The target was a DUF7574 domain-containing protein from Bifidobacterium.

Target sequence: MRKLVVEHLKDFGVEEVGHVDSSVGYDWEAIIVLRTIKRHADGREYYIADDNGCSCFSAFEYFYSLDDFTGPMTRSQCLEELQNLWNQLYYKEEDTRTQQDYKTLCKKLEE

Starting minibinder sequence: DPELMARVRARARELVDEAGLTDGNFREFMRRLVAEARFDDLPEGLKFARSRFRKFLFELRNA

Folding the sequences together gives this model.
């Protein structure tokens, strides 16, 4: 049985740093940032992905490997990619919570 | 499904070659692939293509 990364984070050696979700009606968008539990000397410890769909599908369904995410990358690269993905979201202006989650995630990646 | 994945990969490559994939046109690429999709296992194939496009763009940006 293939395991989804987001449902079995520890099995893939990662933890979730945070996520951002937005939706209008049945349409949704999501961004998630993961970090390896093991620290690496080169700082390439972060993975990021975005996804979108309708209510028929779950976010990051079919993501069975870290190779399905963008990474590994450094914290600063991950922040840049997060900002890039955020700028591409269609529904981000519809929900104050989505904007708060984005700012929180950015703050985590700035530390 | 290897055959579906191969067809999705081939079509995605054609779209990249045709229009030149960038961050600014990523959504248009995905919209076109979805609109042309007639494959039985579309969600998995499309998410695979999406992840490959994202990785490709990341590598270009960080080359």
């Amino acid at each position: 049985m293939r395991k989804l990364v987001v449902e079995h984070l520890k099995d893939f050696g990662v933890e979730e740093v945070g996520h951002v979700d937005s939706s209008v009606g049945y349409d949704w968008e999501a961004i998630i940032v993961l970090r390896t539990i093991k620290r690496h000397a080169d700082g390439r410890e972060y993975y990021i992905a975005d996804d979108n769909g309708c209510s028929c599908f779950s976010a990051f369904e079919y993501f069975y490997s870290l190779d399905d995410f963008t990474g590994p990358m450094t914290r600063s690269q991950c922040l840049e990619e997060l900002q890039n993905l955020w700028n591409q979201l269609y529904y981000k202006e519809e929900d104050t919570r989505t904007q708060q989650d984005y700012k929180t995630l950015c703050k985590k990646l700035e530390e | 499904d290897p055959e579906l994945m191969a067809r999705v990969r081939a079509r995605a490559r054609e779209l990249v070659d045709e229009a030149g994939l960038t961050d600014g046109n990523f959504r248009e690429f995905m919209r076109r692939l979805v609109a042309e999709a007639r494959f039985d296992d579309l969600p998995e194939g499309l998410k695979f293509a999406r992840s490959r496009f994202r990785k490709f763009l990341f590598e270009l940006r960080n080359a």

All structures and changes in binding described here were predicted computationally, and none was measured experimentally.

## Round 1

R50K/N62H ranked worse than the starting design. In binder helix 3, K50 kept the arginine's salt bridge to target D50 and hydrogen bond to N52, but no longer reached the D50 backbone or D51. H62 rested against target Q77 without the hydrogen bond that asparagine had made. Binder R52 and K55 also lost their salt bridges to target D67.

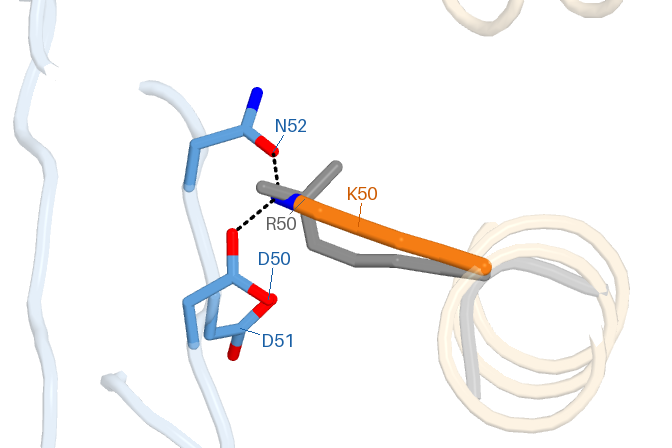
R50K near target D50, D51 and N52, with the old side chain in gray, the new one in orange and target residues in blue. These views use one predicted model apiece and draw its polar contacts as dashes; only those that persist from model to model count as bonds in the text.

## Round 2

With D41H/R50K, the modelled interface deteriorated. Binder loop position 41 made no lasting target contact as either residue, while K50 retained only the salt bridge to target D50. Elsewhere, binder P43 left target Y62, and the salt bridges from binder E44 and R52 to target R2 and D67, respectively, disappeared. The starting design remained the incumbent.

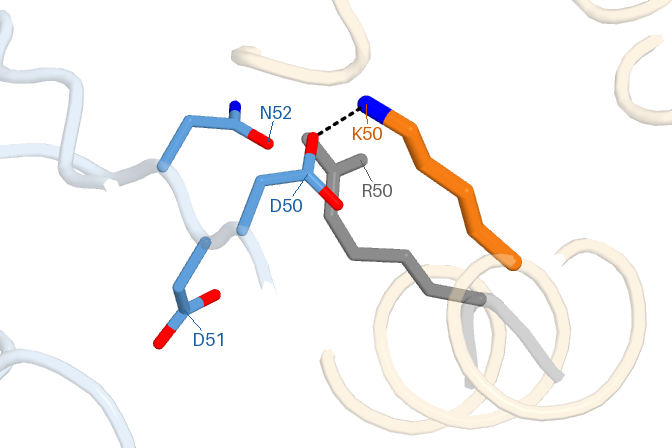
R50K beside target D50, D51 and N52.

## Round 3

F26N/K47I was predicted to weaken binding greatly, and the binder could not be placed reliably. F26, in binder helix 2, had only grazed target Q88. Binder K47 had paired with target D51, lain against F63 and hydrogen-bonded to the backbone of S58 and E61. Isoleucine cannot supply those polar interactions, although losing the phenylalanine may also have disturbed the binder's fold.

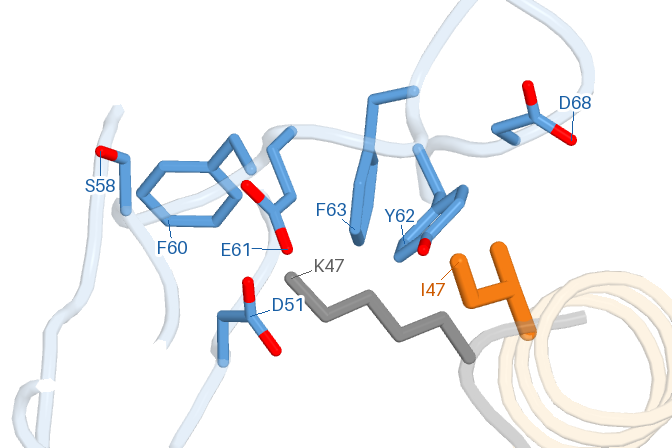
K47I among target residues including D51, S58, E61 and F63.

## Round 4

V34S gave a predicted gain and became the incumbent. Neither valine nor serine at this helix 2 position touched the target consistently. Binder R27 settled against target E29 and N52, while binder K55 lost its hydrogen bond to the D67 backbone. The benefit was presumably indirect, and the contacts did not establish its cause.

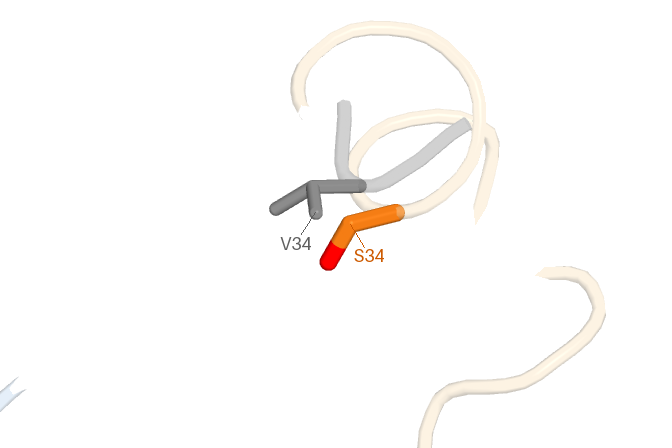
V34S, with no target residue close enough to be drawn.

## Round 5

M5L/R54K ranked far worse than the incumbent and yielded no dependable model of the complex. M5, in binder helix 1, had lain outside the interface. Binder R54 had formed a salt bridge with target D50, leaned on L85 and hydrogen-bonded to Q88. Lysine keeps the charge but may be unable to span these partners as arginine's broad guanidinium group does. An effect of M5L could not be excluded.

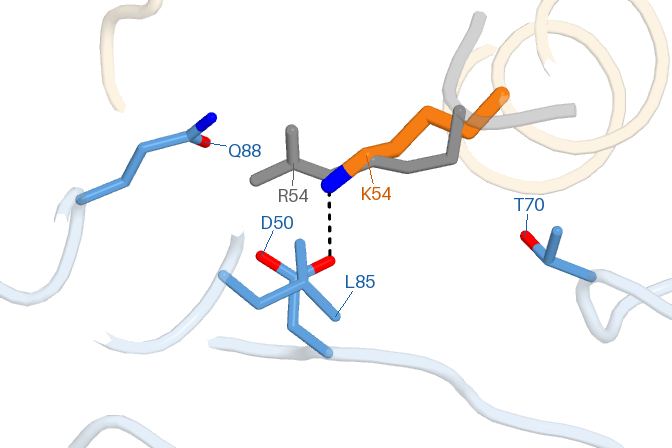
R54K with target D50, T70, L85 and Q88.

## Round 6

R50K alone produced a large predicted loss. Lysine preserved the salt bridge to target D50 and the hydrogen bond to N52, but gave up the D50 backbone bond and the packing against D50 and D51. Binder R27 left target N52 and binder S51 lost its bond to the D68 backbone, though binder K47 gained one to the S58 backbone. In this sequence context, conserving the charge was not enough.

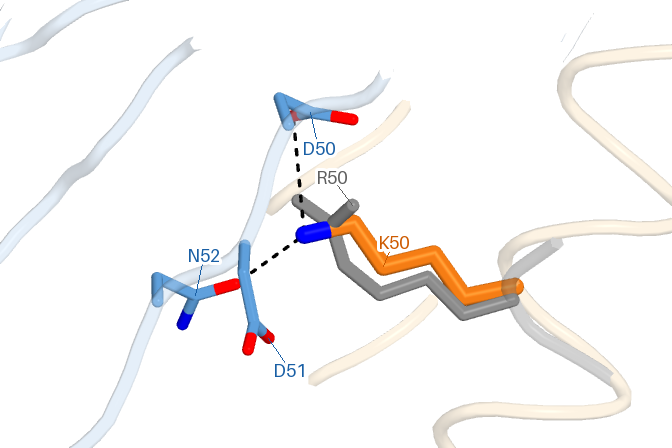
R50K next to target D50, D51 and N52.

## Round 7

T22S was predicted to weaken binding. This binder loop position had no persistent target contact before or after the loss of its methyl group. Binder R27 no longer rested on target E29 and N52, reversing the change seen with V34S, and binder K47 gained a bond to the target S58 backbone. The loop may help position helix 2, but no direct contact explained the result.

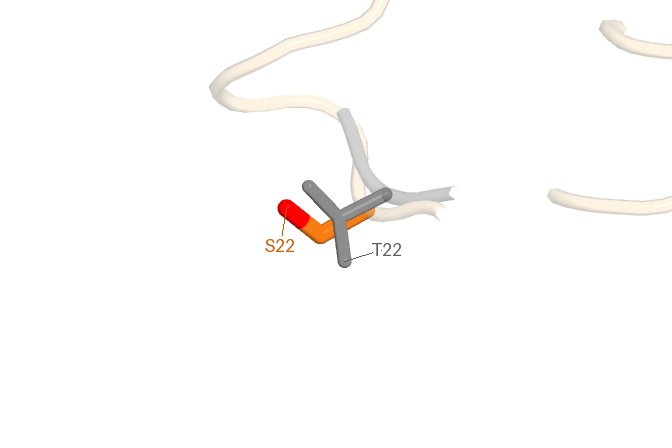
T22S, which has no target residue near enough to show.

## Round 8

The modelled interface deteriorated sharply with D23S. In binder helix 2, the aspartate had hydrogen-bonded to target N84, whereas the shorter, uncharged serine merely brushed Q88. Binder R27, K47 and S51 also lost contacts with target N52, Y62 and D68, respectively, although K47 gained the S58 backbone bond. The carboxylate may have helped seat the binder as a whole.

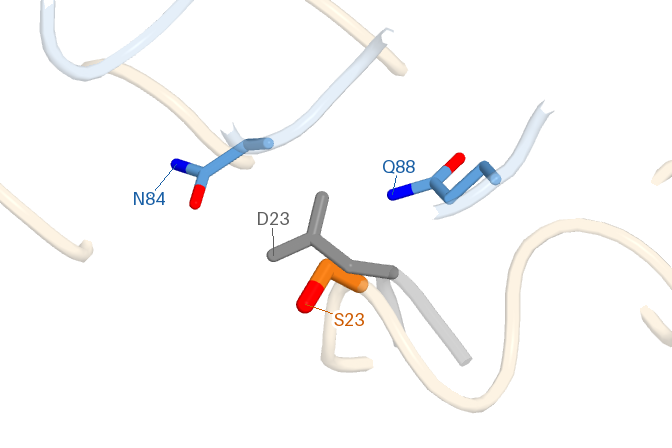
D23S near target N84 and Q88.

## Round 9

R54Y/F58I ranked far worse, leaving the binding orientation uncertain. Both replacements lay in binder helix 3. Tyrosine removed the charge with which R54 had engaged target D50, and isoleucine replaced a ring that had covered target T70, M73 and Q77 with a smaller, branched side chain. Either could account for the result.

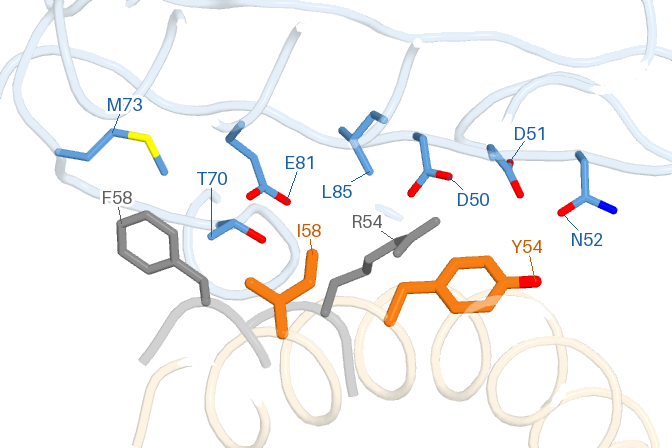
R54Y/F58I laid onto the earlier design's pose, with target residues including D50, T70, M73 and L85.

## Round 10

A large predicted loss followed R27V/K47D, and no reliable binding mode emerged. Binder R27 had paired with target E29 and lain against N52 and Y90, while binder K47 had paired with D51 and lain against Y62 and F63. Valine removed one positive charge and aspartate reversed the other, which probably suited this acidic surface poorly. The V34S design remained the incumbent.

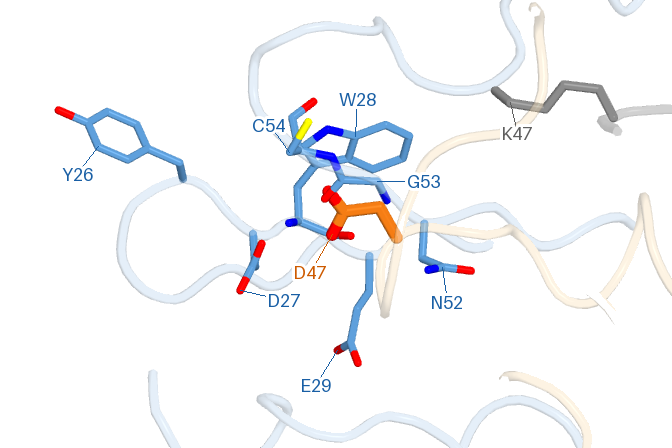
K47D laid onto the earlier design's pose, with target residues including W28, E29 and N52.

## Round 11

P43N/R52Q was predicted to strengthen binding, and both replacements were carried forward. In binder helix 3, N43 lay against target F57 and Y62 as proline had. Q52 kept the hydrogen bond to the target D67 backbone, the arginine's only steady contact in the incumbent.

The contact changes occurred elsewhere. Binder R38 formed a salt bridge with target D68, binder S51 met F63, and binder K55 regained the D67 backbone, while binder R27 left E29 and N52. This suggested a shift in how the binder sat, without revealing which replacement caused it.

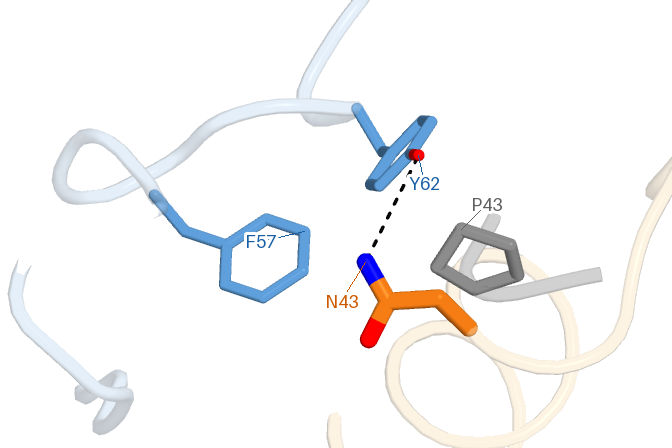
P43N against target F57 and Y62.

## Round 12

The modelled interface improved with R50K/Q52R, which became the incumbent. Binder K50 kept the salt bridge to target D50 and traded the D50 backbone bond for a hydrogen bond to N52. The restored binder R52 held the target D67 backbone and added packing and a salt bridge with D68, a pairing unavailable to neutral glutamine.

The two replacements were not separated here. However, this sequence differed from the poorly ranked variant of round 6 only by P43N, so asparagine at position 43 was strongly favored over proline when K50 was present.

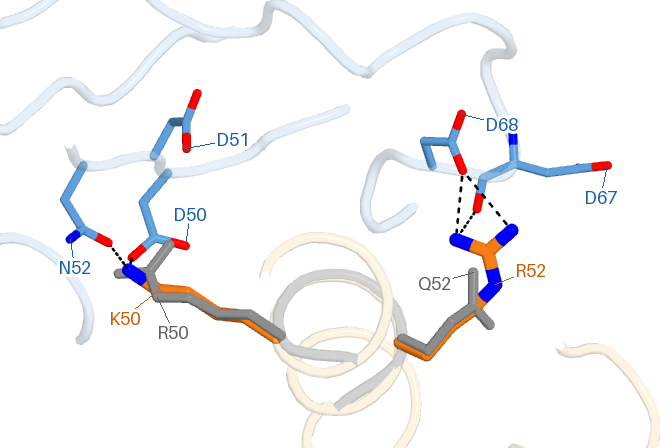
R50K/Q52R with target D50, D51, N52, D67 and D68.

## Round 13

N43D/R54Q ranked worse than the incumbent. Binder D43 lay against target F57 and Y62 but lacked the hydrogen bond that N43 now made to Y62. Binder Q54, shorter than arginine and neutral, only skimmed target D50, T70, L85 and Q88, forfeiting the salt bridge and hydrogen bond. These losses probably outweighed a new contact between binder F58 and target E81.

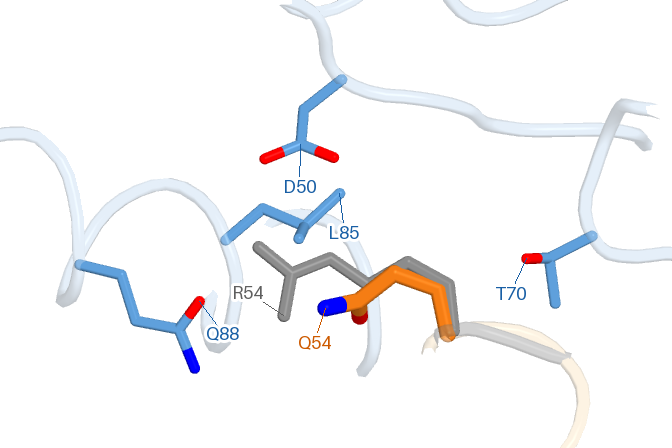
R54Q facing target D50, T70, L85 and Q88.

## Round 14

R61E resulted in a predicted loss. Near the end of binder helix 3, arginine had formed a salt bridge with target E81, and glutamate instead placed a negative charge beside that carboxylate. With no other replacement present, the switch from attraction to repulsion was the likely explanation.

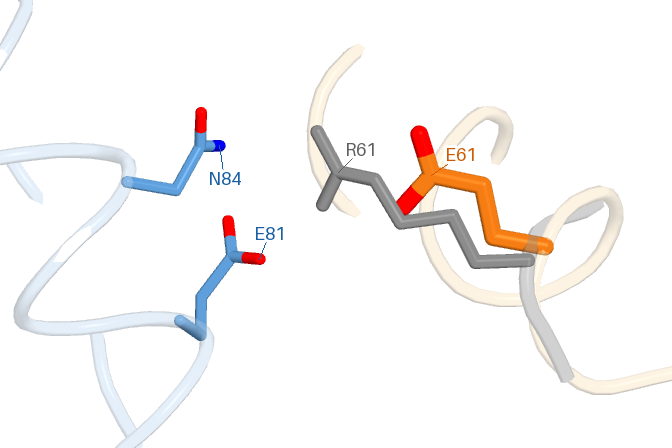
R61E near target E81 and N84.

## Round 15

K47R/R52T was predicted to weaken binding substantially. Binder R47 retained the lysine's contacts with target D51, N52 and Y62 and added a hydrogen bond to the E61 backbone. The short binder T52, by contrast, lost hold of target D67 and D68. Binder S51 moved from target F63 to the D68 backbone, and binder R27 met Y90. The contacts pointed to position 52 as the likelier cause, though neither replacement was tested alone.

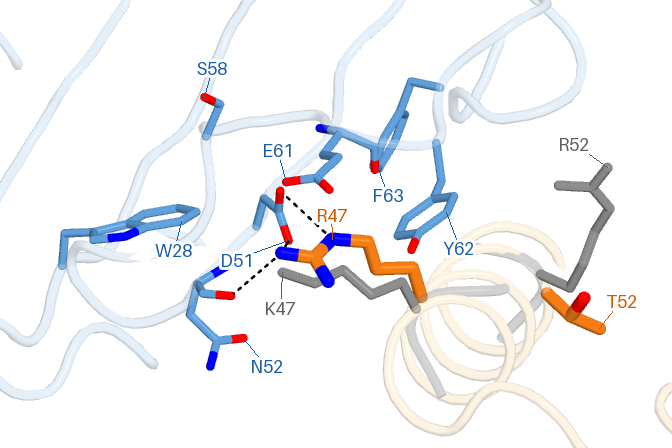
K47R/R52T with target residues including D51, N52, E61 and Y62.

## Round 16

N43D/K50R ranked about level with the incumbent, which was retained. Binder D43 still lay against target Y62 but lost the hydrogen bond to it and the contact with F57. Binder R50 kept the salt bridge to target D50 and bonded to its backbone in place of N52. Both replacements may have been tolerated, or their effects may have cancelled.

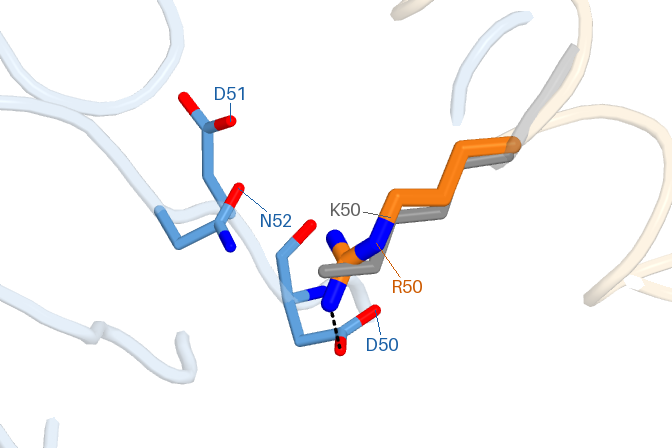
K50R beside target D50, D51 and N52.

## Round 17

With E44M/K50S, the modelled interface deteriorated severely, and the binder had no well-defined position. Binder E44 had paired with target R2 and rested on Y62, while binder K50 had engaged target D50 and N52. Neither methionine nor serine can form a salt bridge, so the combined loss of these charge pairs was a plausible cause.

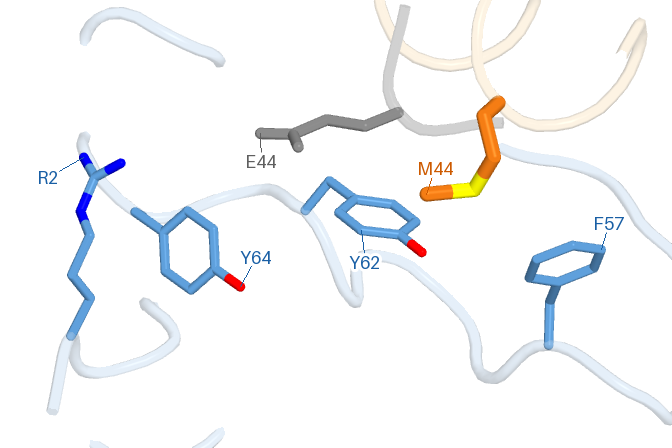
E44M near target R2, F57, Y62 and Y64.

## Round 18

N43P/R54K ranked far worse, and the complex could not be modelled with confidence. Proline removed the amide that had linked binder N43 to target Y62, and lysine replaced the arginine spanning target D50, L85 and Q88. The result echoed round 5, which shared R54K, but it also restored the P43/K50 combination of round 6, so either replacement could have contributed.

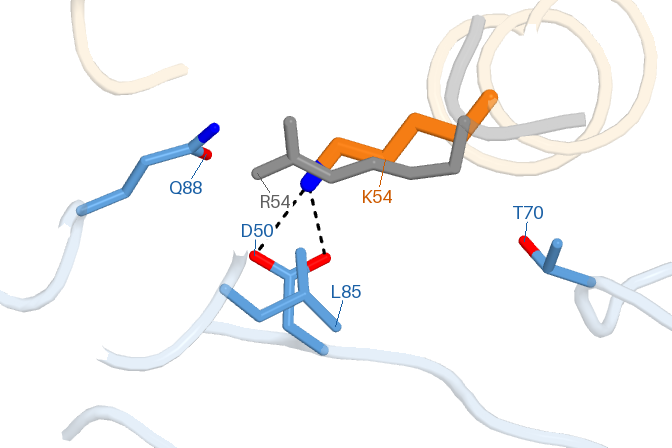
R54K among target D50, T70, L85 and Q88.

## Final design and target preferences

The best design was that of round 12, carrying V34S/P43N/R50K. It ranked far better than the starting design, and its interface was predicted with confidence.

Final sequence: DPELMARVRARARELVDEAGLTDGNFREFMRRLSAEARFDDLNEGLKFAKSRFRKFLFELRNA

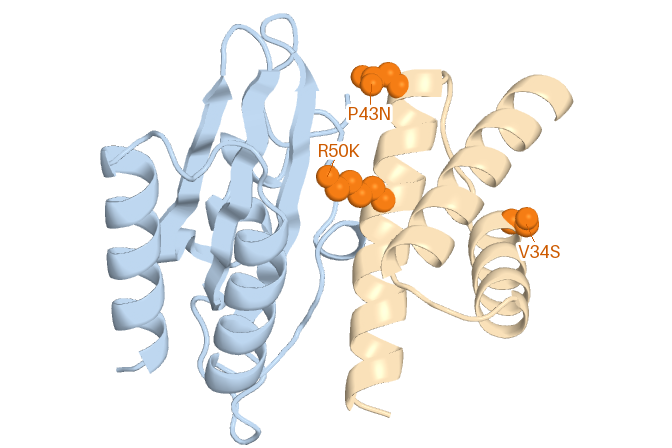
The final complex, with the target in pale blue, the binder in pale orange and side chains that differ from the start as orange spheres.

The predictions favored a binder whose third helix presented long, basic side chains to the target's acidic surface: K47 to D51, K50 and R54 to D50, R52 to D68 and the D67 backbone, and R61 to E81. Every variant lacking R54 ranked worse, including those with lysine, although each carried a second replacement. Position 50 suited either lysine or arginine depending on context, with lysine faring well alongside N43 and poorly alongside P43.

At one end of this helix, the preferred design had an amide at binder position 43 against target F57 and Y62, and an acid at 44 facing R2. Further along, binder S51 met target F63, binder K55 lay along D67, F69 and T70, the ring of binder F58 covered T70, M73 and Q77, and binder N62 hydrogen-bonded to Q77. Outside this helix, single replacements supported binder S34, T22 and D23, even though none made a steady contact in the final model.

The predictions argued against an acid opposite target E81 and, less directly, against short or uncharged residues in place of the salt-bridging side chains at binder positions 44, 47, 50 and 54, or threonine at 52. Even replacements that conserved charge or lay away from the interface could carry a predicted cost.